Q: What surface of the target does this binder cover?

A: The target is a HAD family phosphatase. The binder, a 92-residue minibinder, lays its strands across a mostly helical face and the edge of a neighboring strand, where charged, polar and hydrophobic side chains are mixed. All structures and outcomes here are computed predictions, and none is a laboratory measurement.

Q: Here is the target sequence: MSIKAVIFDMDGTLLDTEKLLSECLIEAASDEGWTLEWDTVVNCIGTTFDETERIVMKAMGSDFPYGKVRNKGIEKFKKYVKKRGLPFKNGAHRLLDCLDAEGLPFGIATTTERKEVYEILSFVGILNRFSTIVCGDEVKNSKPHPEIYEKAAGNLGISADEALVFEDSSHGISSASNAGARVVWVPDLQNVPDDVRSKCYDEIGSLDAVCDKLGELVG

The starting binder, our first baseline, is: MRIILKLTEEEKEKLKKVAQKVLDKVKEKEPDAESVEGALLENLDSGKKELAALIRYPDDDIIDLYEGELDEDFNIDSLEIIEDNGDTVKVI

Co-folded model of the target and the binder:
Amino acid sequence: MSIKAVIFDMDGTLLDTEKLLSECLIEAASDEGWTLEWDTVVNCIGTTFDETERIVMKAMGSDFPYGKVRNKGIEKFKKYVKKRGLPFKNGAHRLLDCLDAEGLPFGIATTTERKEVYEILSFVGILNRFSTIVCGDEVKNSKPHPEIYEKAAGNLGISADEALVFEDSSHGISSASNAGARVVWVPDLQNVPDDVRSKCYDEIGSLDAVCDKLGELVG
Amino acid sequence: MRIILKLTEEEKEKLKKVAQKVLDKVKEKEPDAESVEGALLENLDSGKKELAALIRYPDDDIIDLYEGELDEDFNIDSLEIIEDNGDTVKVI
């Protein structure tokens, strides 16, 4: 089966958003007089908005001003991005350029909602590089359900088993695998269990290494 | 099903003009709206062109996302603001 298109997860895969947002949330908590632990924040990666709140409140107690801390953290994140730019994951630009040179269309499938996705991709100057962007508020079923990858593949005019997917998270890997896509795990902050890792076609430490392996990955 | 269109230079100028019309319309209610960036999409189910327009405001780096349908002459047939949760509110 030959690969006809590439689909990226956004957060933690193309963009170094998870680390920056985690740091902003911890700082926002500290500003309010609370110590929010790194491990607590990392455990929330890939979870829904409501599940994140439940995890944080369980760890911090019922007096934790979650809404205020979250809003301040997001504000800090947006200010950082506006002033300094958002760091790309290593090799992201190189890979996008490589895919353009090879004539492989590419898109995004992300759990992030489209207003925020469009804002972020606009700030980093890559909004118009993608043939499709499928956001969390455009699907009924979130990852690990295959819907988001099936929809992204459909928008690209391919079946999902003709897509090469890059993902960093357990839920994302399962979603792409459930869609029948060829999945490559690119590690970020979260560890991925062995039973999920076994679903991946390959594991690559950085997107920077992908261009050199592209023929092998798409063949 | 929607795709983001790659545009000729002429189409980029048309996109800039229609995105500016969105900004002008927004300013009627939100006079502090500052700038706009647009992307042109095609709805593969309907064959219609669509606009995604990001409106920026000066304070707190606030951004609004508007989405609209365009006719064949790049006039705005409908326009909605997209809320953080993905709900839409009709503007036109």

Each change is to the binder, and each variant is compared with the baseline, the best design up to that point. What does E67R do, in the fourth strand?

A: It is predicted to destabilize the complex. The binder's E67 rests against the target's R114 and forms a salt bridge with it. With arginine there, no reliable binding pose emerges. The likely reason is that an attraction between opposite charges becomes a repulsion between positive ones. E67 stays.

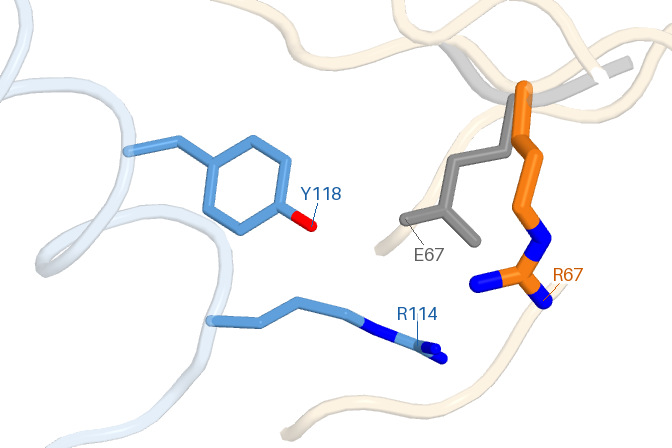
E67R near the target's R114 and Y118, overlaid on the earlier pose, with the old side chain gray, the new one orange and target residues blue. These views use one predicted model apiece and draw its polar contacts as dashes; the discussion ignores those that don't recur across predictions.

Q: What about A39V, in the second strand?

A: The prediction is a more stable complex. Alanine only grazes the target's L127 and N128, whereas valine settles against L127. Its extra methyl groups probably fill a small gap beside that hydrophobic side chain. A39V joins the baseline.

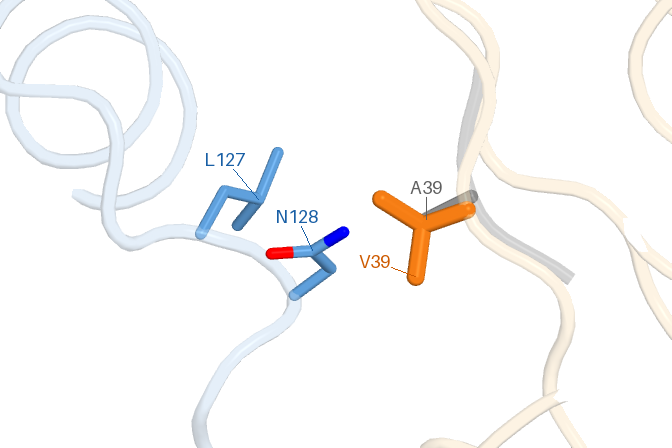
A39V beside the target's L127 and N128.

Q: How do R2L, A52L, D61K and L65K fare together?

A: They are predicted to destabilize the complex greatly. In the baseline, the binder's R2 forms a salt bridge with the target's E138 and backbone hydrogen bonds to T132 and N155, though it also lies near the positive R114. D61 pairs with the target's K82, A52 lies against Y118, and L65 against Y118 and K115.

The variant has no dependable pose. Leucine cannot replace the charge of R2, a larger residue at 52 may crowd the tyrosine, and both new lysines would face target lysines. Any of these could matter, and none is carried forward.

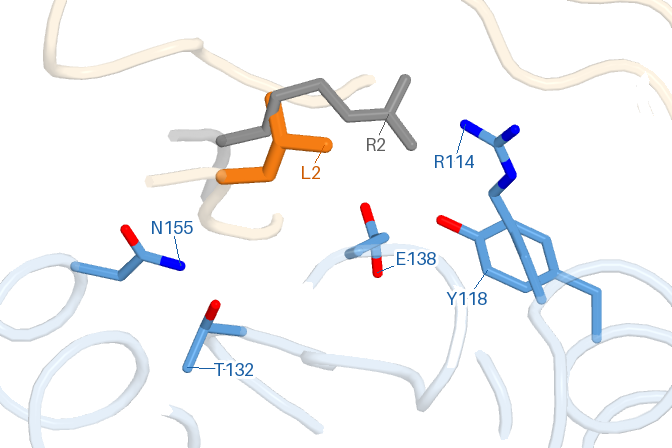
R2L overlaid on the earlier pose, with the target's R114, Y118, T132, E138 and N155.

Q: And M1A, R2L, L44T and I82G as a set?

A: A large loss of stability is predicted. Beforehand, the binder's M1 lies against the target's G154 and N155, L44 also meets N155, and I82 brushes R114 and K115. Afterward, the binder cannot be placed with confidence. Shorter side chains offer less surface, and glycine may loosen the fifth strand. R2L again removes the partner of the target's E138, which makes it a suspect, but it is not isolated. The baseline stands.

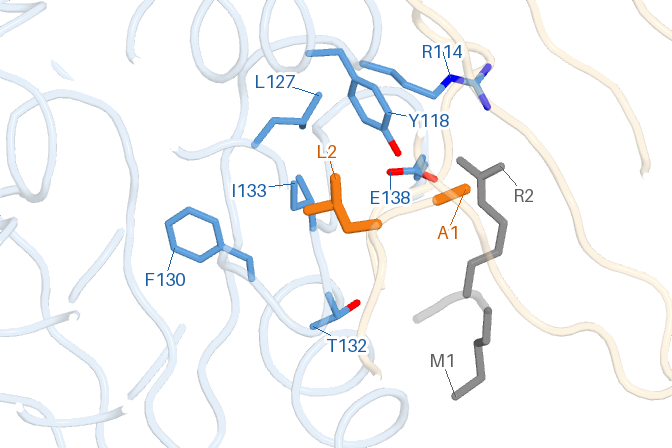
R2L and M1A overlaid on the earlier pose, with target residues including R114, T132, I133 and E138.

Q: What happens with E37M, A52F, D60T and L65A?

A: This combination is predicted to destabilize the complex severely. The binder's E37 had a hydrogen bond to the target's S122, D60 leaned on K82, and A52 and L65 both met Y118. No convincing pose remains. Methionine is a poor hydrogen-bond partner, phenylalanine may be too large at 52, and alanine at 65 would cover less of the tyrosine. The blame cannot be divided among them, and all are dropped.

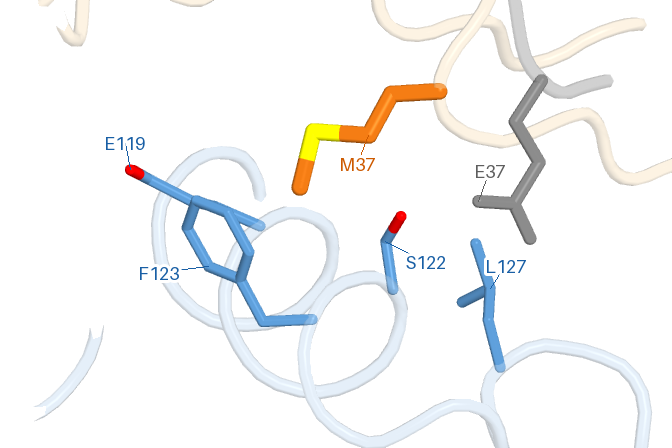
E37M overlaid on the earlier pose, near the target's E119, S122, F123 and L127.

Q: What does D60S do by itself, in a binder loop?

A: Predicted stability is about the same. Aspartate rests against the target's K82, and the serine variant makes a backbone hydrogen bond to that residue. Elsewhere, the binder's I63 gains a backbone hydrogen bond to E119, while I4 loses its packing against the target's F130 and S131. A negative charge seems unnecessary at 60, but the baseline keeps aspartate.

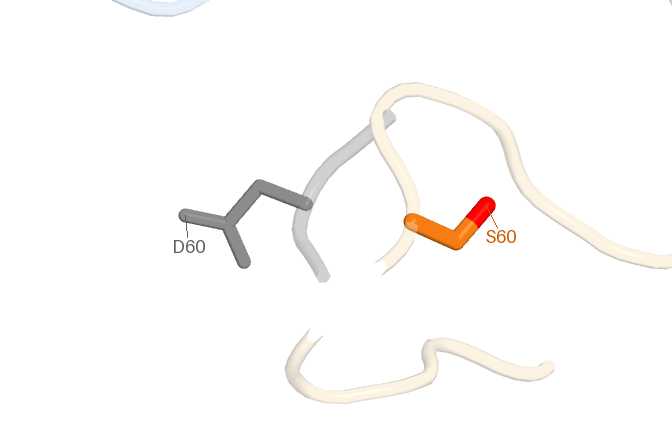
D60S, with the old binder overlaid on the new pose and no target residue near enough to draw.

Q: And D60Y at the same position?

A: It is predicted to leave stability essentially unchanged. Tyrosine lies against the target's K82 as aspartate did, and the binder's E67 picks up packing against R114. Since both a small and a large neutral side chain are tolerated, this loop position probably contributes little. The change is not adopted.

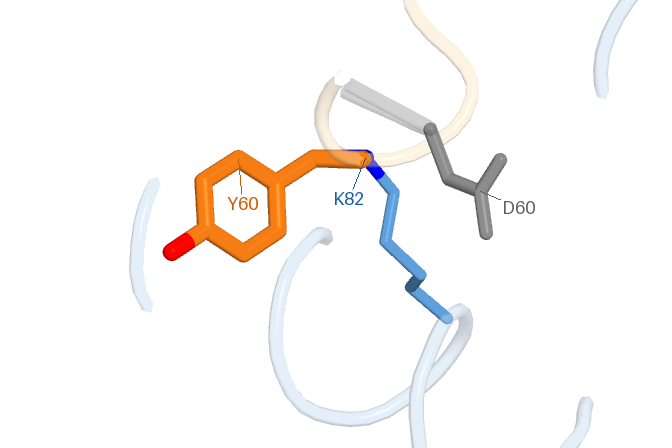
D60Y beside the target's K82.

Q: What about I82Y, in the binder's fifth strand?

A: The complex is predicted to become less stable. Isoleucine only skims the target's R114 and K115, while tyrosine presses against R114. Meanwhile, the binder's R2 loses its backbone hydrogen bond to the target's N155. An aromatic ring can pair well with arginine, so the new contact does not explain the result, though the bulk may shift the binder. I82 is retained.

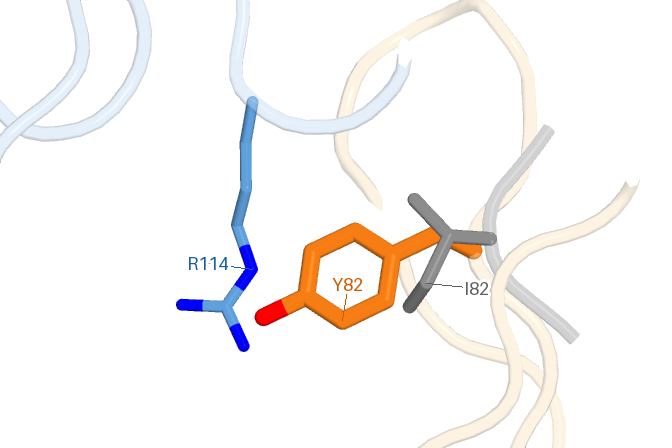
I82Y beside the target's R114.

Q: How does L54Y fare, in the third strand?

A: It is predicted to destabilize the complex sharply. The binder's L54 sits against the target's Y118, and with tyrosine in its place there is no trustworthy pose. The space against this helix is probably too tight for a rigid ring with a hydroxyl group. Leucine stays in the baseline.

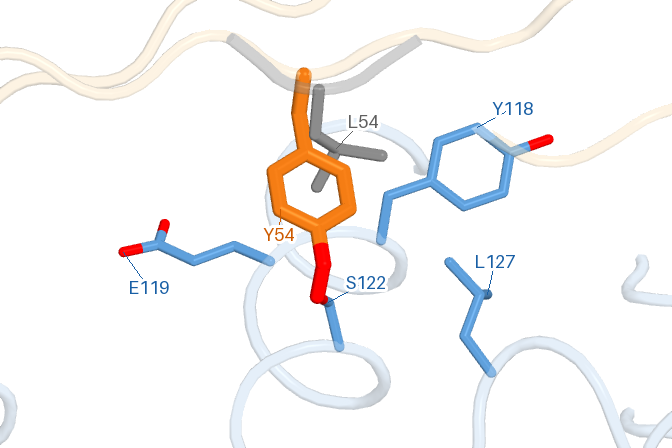
L54Y with the target's Y118, E119, S122 and L127.

Q: What does M1N do at the binder's amino terminus?

A: This change is predicted to stabilize the complex. Methionine lies against the target's G154 and N155, whereas asparagine makes only glancing contact with K151 and N155. The binder's R2 also loses its backbone hydrogen bond to N155, so the contacts do not account for the gain. A long hydrophobic side chain may simply be ill suited to this polar edge. M1N enters the baseline.

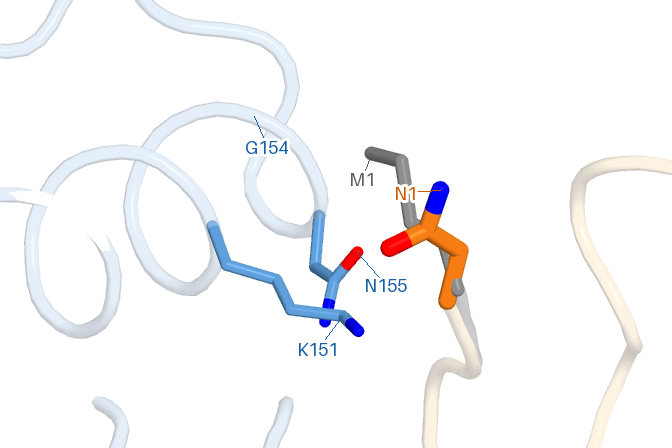
M1N near the target's K151, G154 and N155.

Q: And T8N, in the loop after the first strand?

A: Lower stability is predicted. Neither threonine nor asparagine touches the target steadily. The binder's N1 gains contact with K151 and a hydrogen bond to N155, but I4 leaves the target's F130, V39 leaves L127, and E37 loses its hydrogen bond to S122. The change may act indirectly, altering how the binder sits and trading central contacts for peripheral ones. T8 is kept.

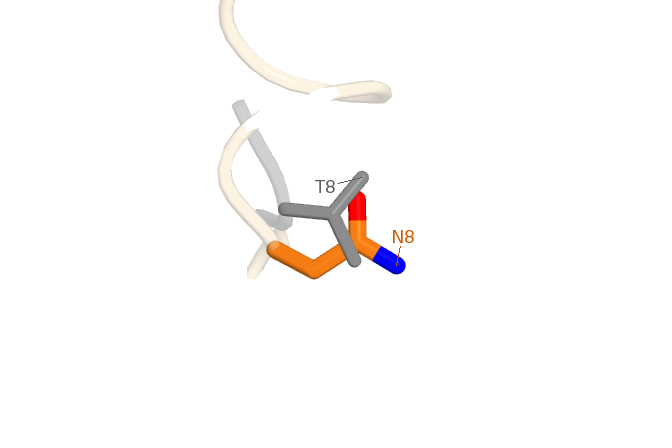
T8N, with no target residue close enough to show.

Q: What happens with I62D, in the fourth strand?

A: The variant is predicted to destabilize the complex. Position 62 has no steady target contact with either residue. However, the binder's V39 comes off L127, L44 comes off N155, and the hydrogen bond from E37 to S122 gives way to one involving backbone. V39 gains a backbone hydrogen bond to N128, and I4 gains contact with T132. Aspartate favors strands much less than isoleucine does, so it may disturb the sheet that presents these residues. The baseline keeps I62.

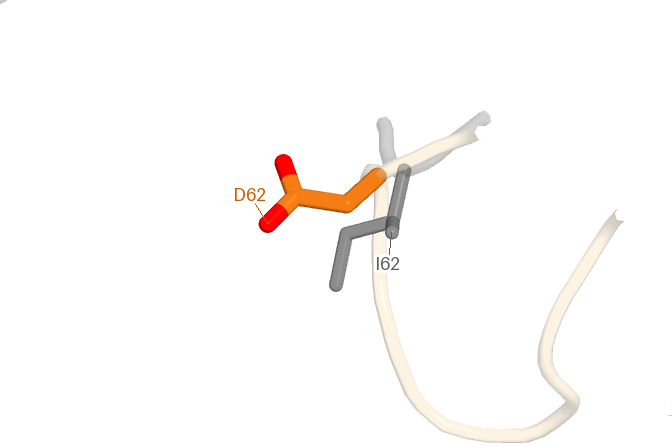
I62D, with no target residue within drawing range.

Q: What about L44V, in a loop?

A: No real shift in stability is predicted. Valine meets the target's N155 just as leucine does, and the binder's I63 gains contact with F123. The shorter side chain appears sufficient without offering an advantage, so L44 remains.

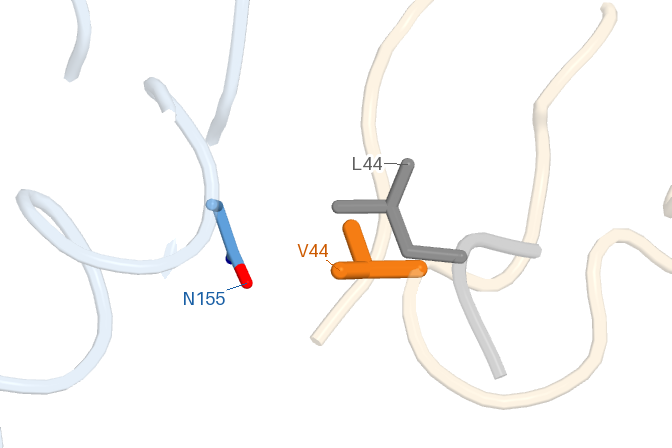
L44V beside the target's N155.

Q: And L41A, in the second strand?

A: Its predicted effect is about neutral. Leucine just reaches the target's Y118, and alanine has no lasting target contact, while the binder's I3 gains contact with S131. That faint touch on the tyrosine seems dispensable. The baseline is unchanged.

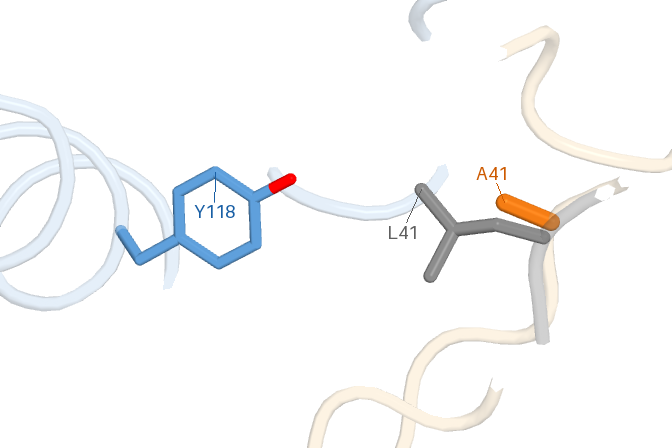
L41A near the target's Y118.

Q: How do N1G, E37D, L54V and D60S fare together?

A: Together they are predicted to stabilize the complex. Where E37 had only a hydrogen bond to the target's S122, D37 bonds to S122 and N128 and nestles against S122 and L127. V54 keeps the contact that leucine had with Y118 and adds S122. G1 grazes N155 but no longer K151, and S60 gives up the light touch of aspartate on K82. Elsewhere, the binder's V39, D61 and E67 gain packing against N128, K82 and R114, respectively.

Shorter side chains at 37 and 54 may let the sheet sit closer to the target, but no individual change can be credited, and D60S alone was neutral earlier. The whole set is carried forward.

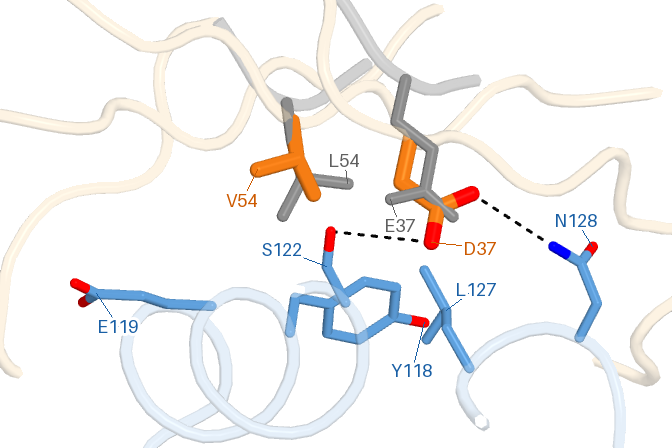
E37D and L54V with the target's Y118, E119, S122, L127 and N128.

Q: Which design is best overall?

A: That last variant, which differs from the start by M1G, E37D, A39V, L54V and D60S. Its complex is predicted to be far more stable than the starting one, with a confidently modelled interface.

Its sequence is: GRIILKLTEEEKEKLKKVAQKVLDKVKEKEPDAESVDGVLLENLDSGKKELAAVIRYPDSDIIDLYEGELDEDFNIDSLEIIEDNGDTVKVI

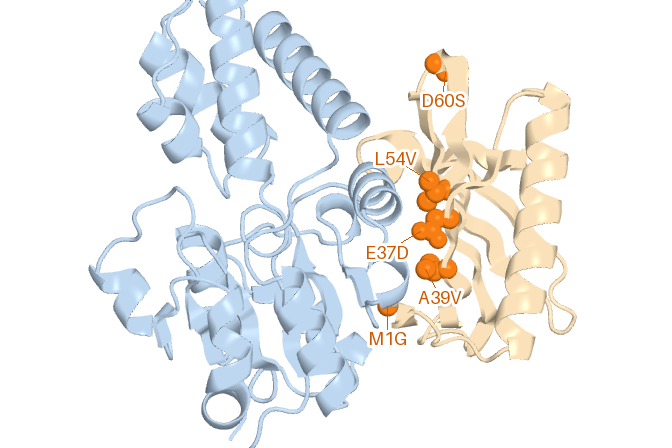
The whole final complex, with the target pale blue, the binder pale orange and the side chains that differ from the start as orange spheres.

Q: So what does this target want from a binder?

A: The predictions favor compact hydrophobic side chains across the helical face: the binder's V39 on the target's L127, and A52, V54 and L65 around Y118. They favor an acid at 67 opposite R114. The best design also places a short acid at 37 against S122 and N128, pairs R2 with E138 and D61 with K82, and joins the backbone of I4 to that of the target's S131, although these features are not tested singly.

Binder positions 41, 44 and 60 tolerate the substitutions tried, and position 1 does better with asparagine than with methionine. The predictions argue against a positive charge at 67, tyrosine at 54 or 82, and the changes T8N and I62D, which appear to disturb the interface without touching the target themselves.